Client: A phenylalanine on one of the target's helices lies against several side chains of my 73-residue minibinder. The target is an antitoxin SocA-like Panacea domain-containing protein from Acinetobacter sp. MF4640.

Target sequence: MTNDREKWVEVNKMMKALDVANYIVDFVSRSHPDEKLTHVKLQKIIYYSYATFLKEKGLSLFPEKIEKWQYGPVVRSVYDQFKSFGYSHISSPKTELIMSVEATGAVKFEYKKFDDSVIQQIPGANETIDKVVSSLISHDAFDLVEMTHQEDSWKKFESLILKREPNLFYTNEEILNCSKKVV

Starting binder: QESEELKKEVREMMEKIAQVAFDLEEKGVDSEESFITRREMFKQFRKEFKESGPENSKELKKKAKKELKELAQ

Consultant: That is the target's Phe142, and the binder's first two helices meet both it and a patch around Trp69, Tyr71 and Tyr79. All structures and binding effects here are model predictions, so experiments might show something different.

Client: The binder's Arg39, in helix 2, forms a salt bridge with the target's Glu158. Is R39G deleterious to binding?

Consultant: Yes, severely so in the prediction, which yields no reliable pose. Glycine removes the bridge and can loosen a helix, which this starting interface may be unable to absorb.

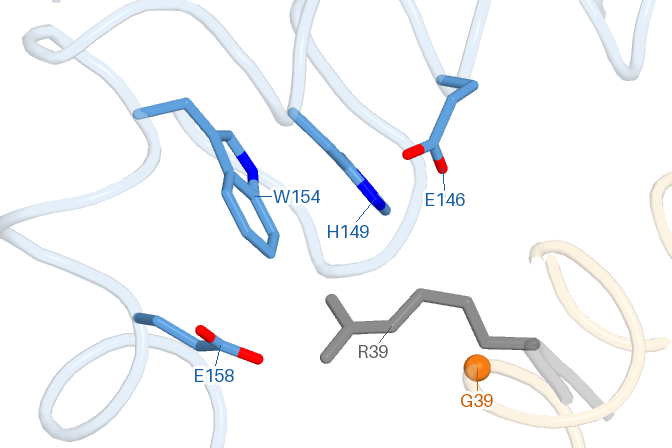
R39G near the target's His149, Trp154 and Glu158, with the old side chain gray, the new one orange and target residues blue. Only one of the repeated predictions is pictured each time, with dashes for its possible hydrogen bonds; the text follows the consensus of the predictions, so the two can differ.

Client: Glu15, in helix 1, lies against the target's Asp140, Ala141 and Phe142 and hydrogen-bonds to the Ala141 backbone. Glu59, in helix 3, makes no lasting contact. Which way does E15M with E59D shift affinity?

Consultant: Downward; predicted affinity drops. Met15 escapes the like charge of Asp140, but trades those contacts for the target's Lys36. Asp59 stays off the interface. Neither edit can be blamed alone.

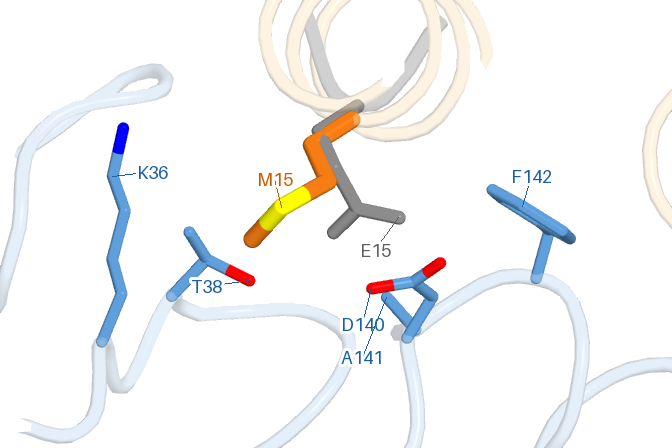
E15M with the target's Lys36, Asp140, Ala141 and Phe142.

Client: Phe35, in helix 2, rests on the target's Gln70, Tyr71, His149 and Leu162. How's binding affected by F35A?

Consultant: It isn't, really, in the model. Ala35 still touches Leu162, and its backbone hydrogen-bonds to Gln70. The binder's Ala18 now reaches the target's Tyr71 and Phe142, perhaps offsetting the missing ring. The starting design remains the running best.

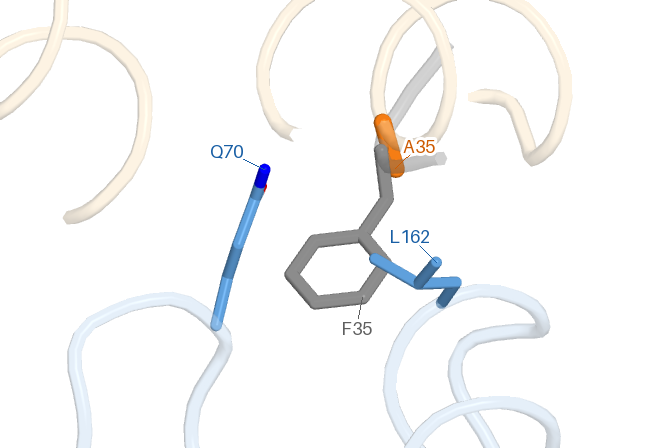
F35A by the target's Gln70 and Leu162, with the old binder laid onto the new pose.

Client: Phe42, also in helix 2, leans on the target's Phe142. Is F42Q deleterious?

Consultant: No, it is predicted to be neutral, and it isn't kept. Glutamine still touches Phe142, while the binder's Lys43 and Lys50 gain salt bridges to the target's Glu146 and Asp143. A ring seems dispensable here.

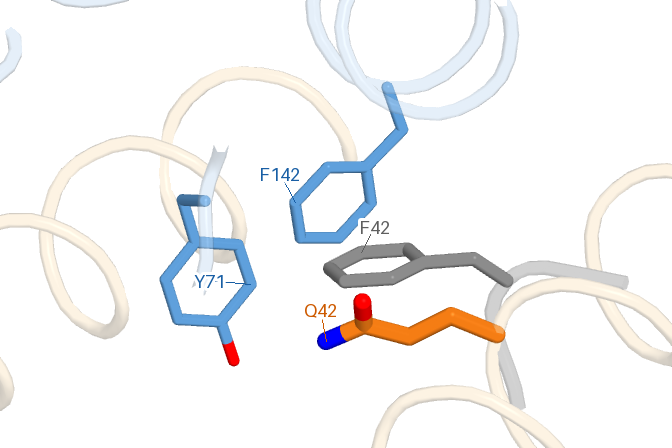
F42Q with the target's Tyr71 and Phe142.

Client: Ala18, in helix 1, only grazes the target's Phe142. Predict the direction for A18L.

Consultant: Upward; affinity likely rises, and this mutant becomes the running best. Leucine reaches the target's Val40, Tyr71, Ala141 and Phe142. It probably fills a hydrophobic hollow that alanine leaves mostly empty.

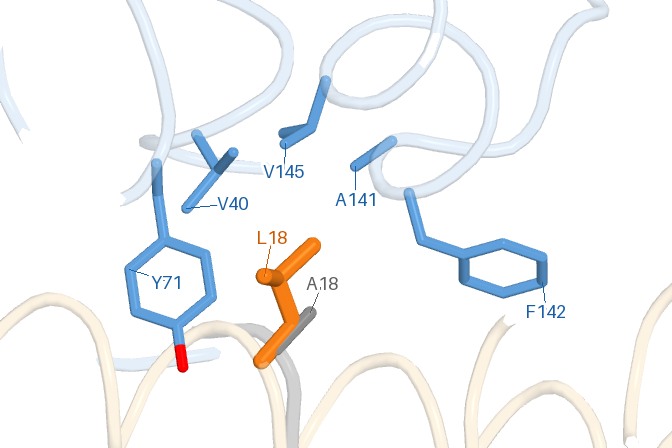
A18L among the target's Val40, Tyr71, Ala141, Phe142 and Val145.

Client: With Leu18 in place, Phe35 still contacts the target's Gln70, Tyr71, His149 and Leu162. How's binding affected by F35A now?

Consultant: Positively, the model says, so it joins the running best. Ala35 just brushes Gln70, while the binder's Glu32 and Arg39 pick up the target's Lys163 and His149. Perhaps, with Leu18 as an anchor, shedding the ring lets helix 2 settle better.

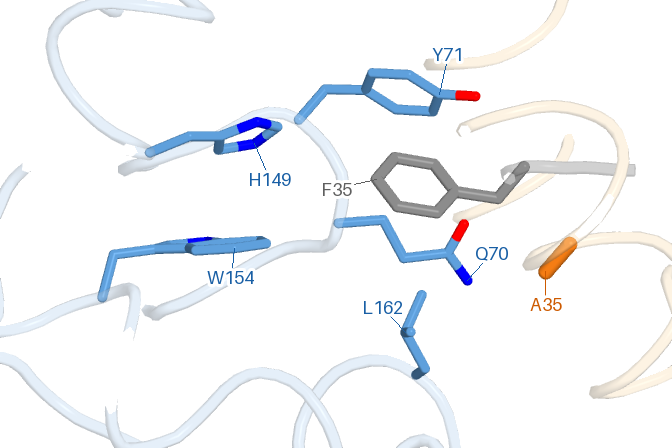
F35A with the target's Gln70, Tyr71, His149 and Leu162.

Client: Leu18 sits among the target's Val40, Tyr71, Ala141, Phe142 and Val145, and Asp23, on the same helix, hydrogen-bonds to its Tyr79. Is L18K with D23H deleterious?

Consultant: Yes, heavily; the prediction finds no dependable pose. Burying a lysine charge in that hollow is a plausible cause, but histidine may also break the Tyr79 bond, and the effects can't be separated.

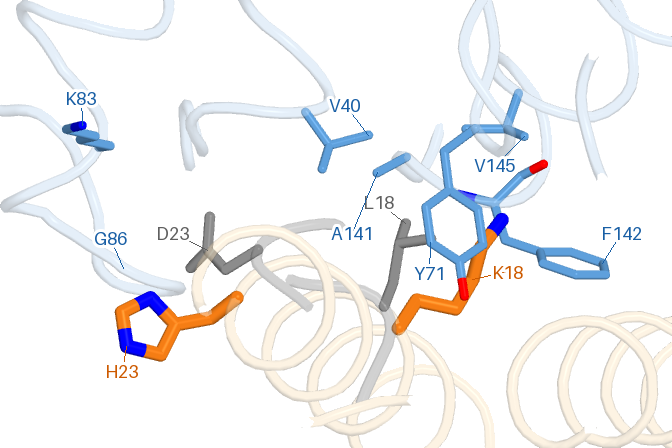
L18K and D23H with the target's Val40, Tyr71, Gly86 and Phe142.

Client: Glu15 touches the target's Ala141 and Phe142, close to the like charge of Asp140. Ala21, further along helix 1, touches its Tyr71. Which way does E15L with A21L move affinity?

Consultant: Upward in the prediction, and both edits enter the running best. Leu15 lies on Phe142, which the earlier methionine did not, and Leu21 lies on Tyr71. Relieving repulsion and covering the rings could both help, though the credit can't be divided.

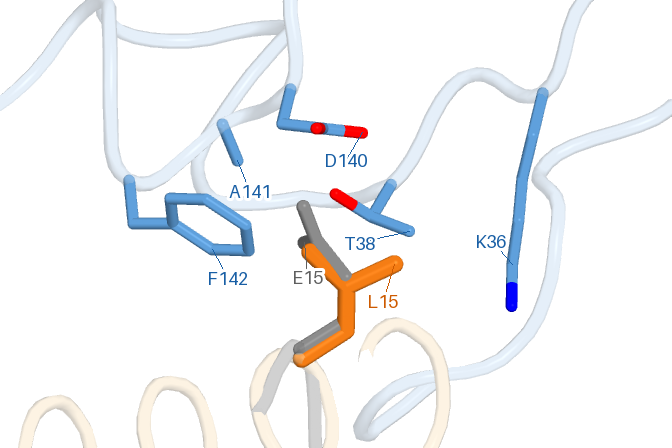
E15L with the target's Lys36, Asp140, Ala141 and Phe142.

Client: Glu26, in helix 1, touches the target's Trp69 and Tyr79 and pairs with Arg76, near Asp80. Phe49, in helix 2, meets its Phe142. How's binding affected by E26R with F49H?

Consultant: Very negatively, as modelled. Arg26 gains a salt bridge to Asp80 but now faces the like charge of Arg76, and His49 lets go of Phe142. Either could account for the fall.

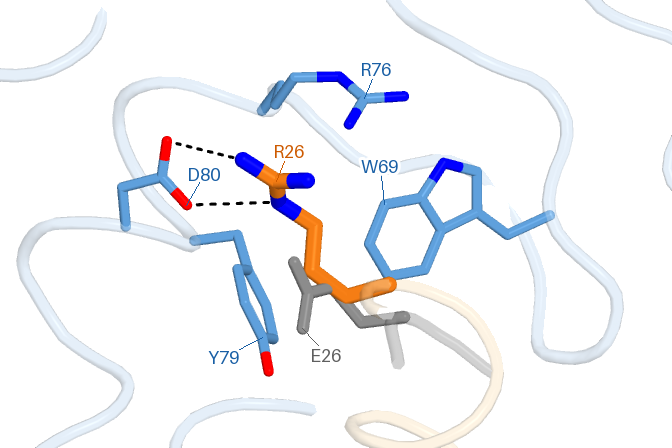
E26R with the target's Trp69, Arg76, Tyr79 and Asp80.

Client: Met14, in helix 1, also touches the target's Phe142. Is M14L deleterious?

Consultant: No, the computed effect is neutral. Leucine makes the same contact, so either hydrophobic side chain seems to serve. Met14 stays.

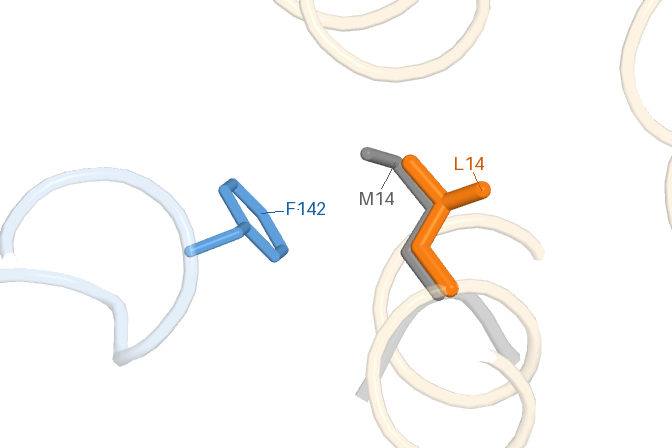
M14L beside the target's Phe142.

Client: Phe22, in helix 1, nestles among the target's His39, Val40, Trp69, Val74 and Tyr79, while Glu59 remains away from the interface. Predict the direction for F22I with E59D.

Consultant: Downward; affinity likely drops. Ile22 keeps Val40, Trp69 and Tyr79 and adds Tyr71, but loses His39 and Val74. It may fill this pocket less well than a ring. Still, Asp59, though it touches no target residue, appears in both this and an earlier weaker mutant and can't be cleared.

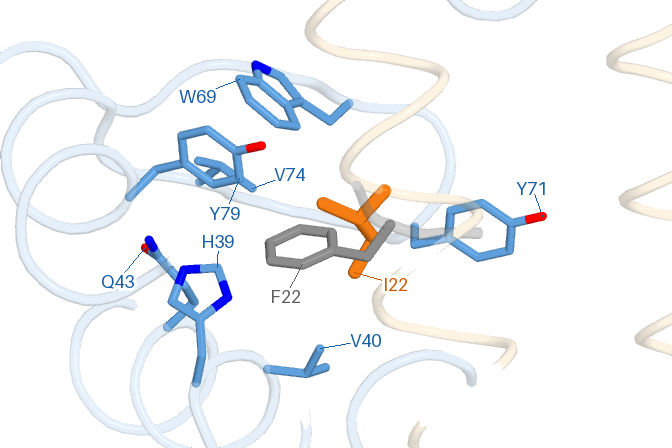
F22I among the target's His39, Val40, Trp69, Tyr71, Val74 and Tyr79.

Client: Lys43, in helix 2, hardly reaches the target's Glu146. How's binding affected by K43F?

Consultant: Negatively, by a wide predicted margin. The ring contacts the target's Tyr71, Glu146 and His149, but the binder's Leu18 loses Val40, Phe49 loses Phe142, and Lys50 loses its bridge to Asp143. The added bulk may push the binder out of its seat.

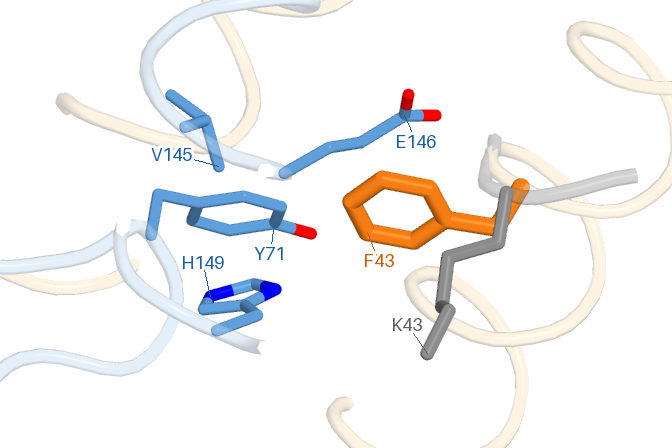
K43F with the target's Tyr71, Val145, Glu146 and His149.

Client: Arg46, in helix 2, lies along the target's Phe142 and Glu146 and forms a salt bridge with Asp143. Is R46G deleterious?

Consultant: Yes, deleterious in the model. Glycine holds no lasting contact. Arginine likely suits this spot because its long stem covers the ring while its charged tip meets the acid.

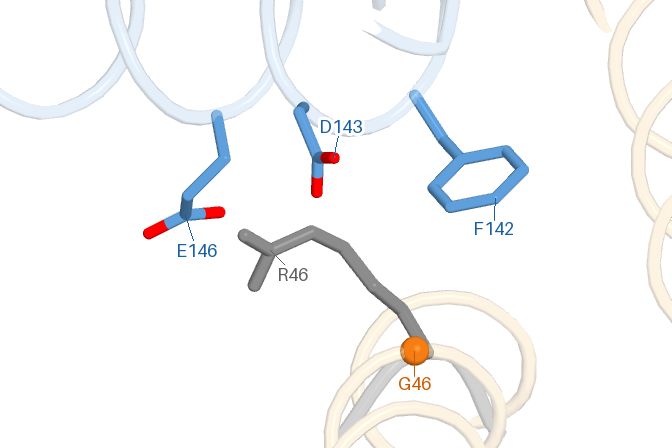
R46G with the target's Phe142, Asp143 and Glu146.

Client: Lys16, in helix 1, rests against the target's Tyr87. Which way does K16Q shift affinity?

Consultant: Neither way; affinity is likely unchanged, and Lys16 stays. Glutamine rests on Tyr87 too, suggesting the contact doesn't need a charge.

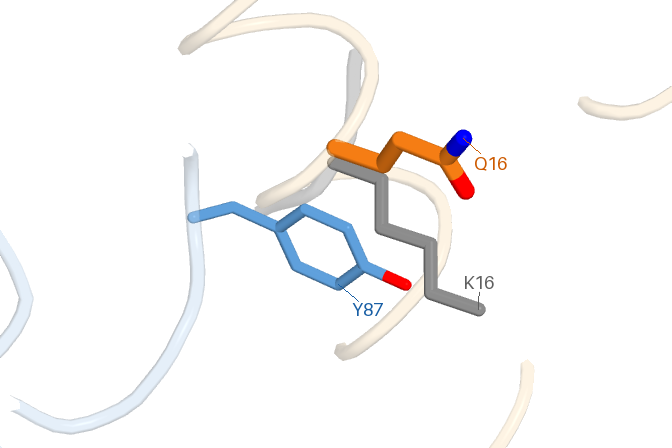
K16Q beside the target's Tyr87.

Client: Back to Phe49 and its contact with the target's Phe142. How's binding affected by F49K alone?

Consultant: Negatively, and the predicted loss is large. Lysine leaves Phe142 for a salt bridge with Asp143, while the binder's Arg11 loses the target's Asp140 and Phe142, and Leu18 loses Val40. As with histidine, the ring contact vanishes, so phenylalanine here probably steadies the pose.

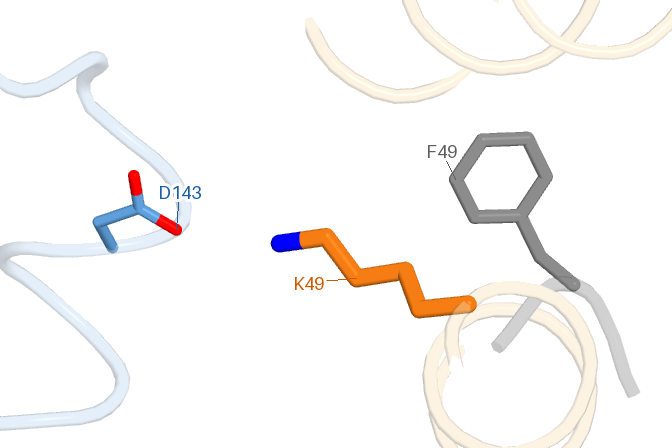
F49K by the target's Asp143, with the old binder laid onto the new pose.

Client: In the running best, Arg39 touches the target's Tyr71 and Trp154 and pairs with Glu158. Is R39G deleterious in this setting?

Consultant: No; it is predicted to be advantageous, and it is carried forward. Gly39 only skims the target's Gln70 and Tyr71, but the binder's Glu25 and Asp30 gain salt bridges to Arg164. The same edit costs the starting design its pose. Perhaps the added leucines now hold the binder well enough that removing bulk permits a better fit.

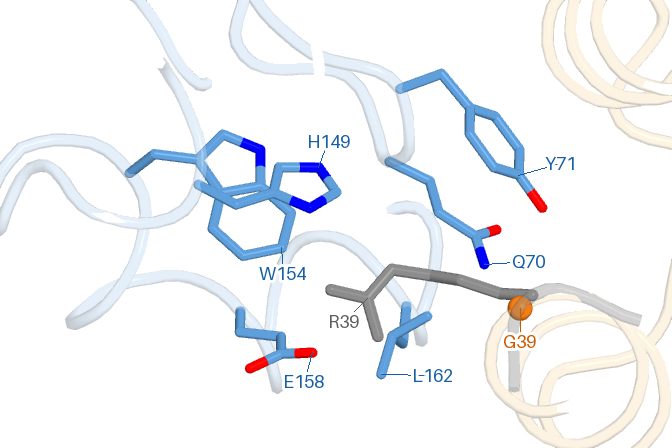
R39G with the target's Gln70, Tyr71, Trp154 and Glu158.

Client: Gln19, in helix 1, lies against the target's Gly86 and Tyr87. Predict the direction for Q19V.

Consultant: Steeply downward; the model settles on no trustworthy pose. Short, branched valine may fail to reach that loop and is less at home in a helix, though the modest contacts at stake don't fully explain so large a loss.

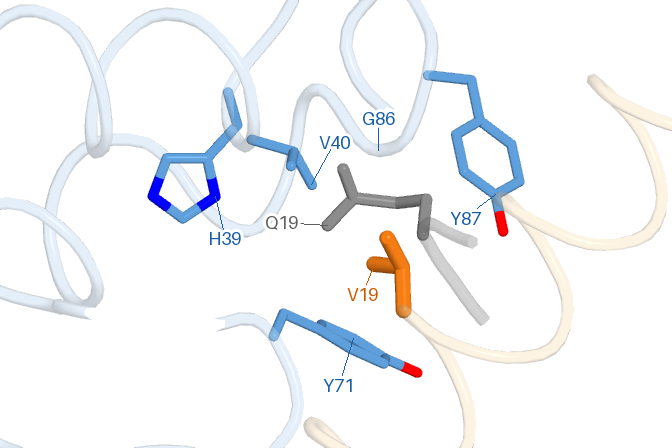
Q19V with the target's His39, Val40, Gly86 and Tyr87.

Client: Lys16 still rests on the target's Tyr87, and Lys43 now just grazes its His149. How's binding affected by K16Q with K43F?

Consultant: Very negatively, by prediction. Gln16 keeps Tyr87 and Phe43 meets Tyr71 and His149, but the binder's Phe49 again loses Phe142, and Lys50 loses Asp143. The earlier single edits point to K43F as the likelier cause.

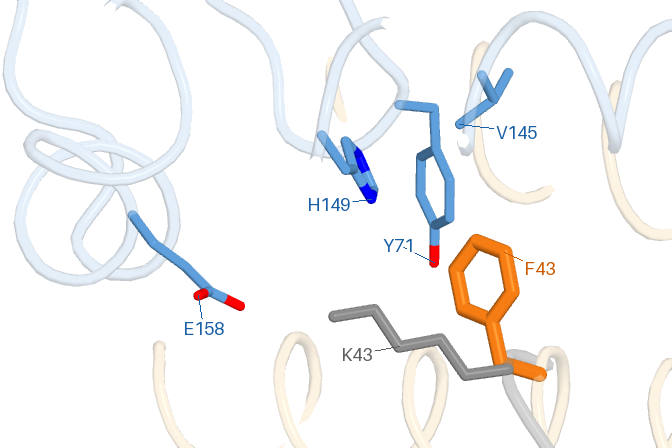
K43F with the target's Tyr71, Val145, His149 and Glu158.

Client: Which design is best overall?

Consultant: The one carrying E15L, A18L, A21L, F35A and R39G. It is predicted to bind far better than the start, with a confidently modelled interface.

Final binder: QESEELKKEVREMMLKILQVLFDLEEKGVDSEESAITRGEMFKQFRKEFKESGPENSKELKKKAKKELKELAQ

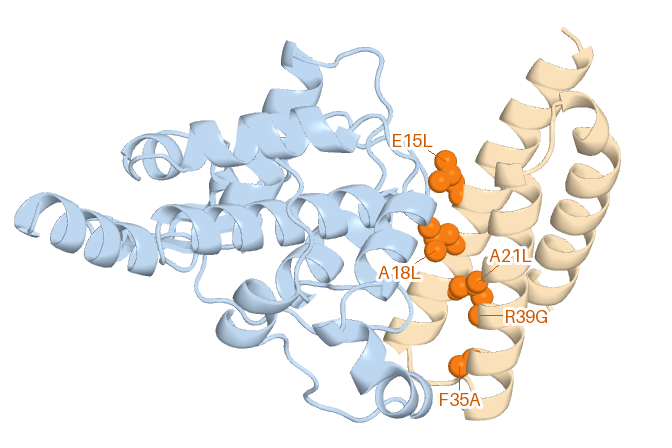
The final complex, with the target pale blue, the binder pale orange and side chains that differ from the start as orange spheres.

Client: What does this target want from a binder?

Consultant: The predictions favor hydrophobic cover for the target's Phe142 and Tyr71. That means leucine at binder position 18, phenylalanine at 49, and leucines at 15 and 21, which are supported only as a pair. They also favor keeping Gln19 against the target's Tyr87 loop and Arg46 against its Asp143. Phe22 in the Trp69 pocket and Glu26 facing Arg76 look worth keeping, though the evidence comes from combined edits.

Binder positions 14, 16 and 42 tolerate the substitutions tried. Small residues are favored at 35 and 39, but only in designs that already have the added leucine packing from helix 1. The predictions argue against a bulky ring at 43, lysine at 49, valine at 19, glycine at 46 and, probably, a buried charge at 18.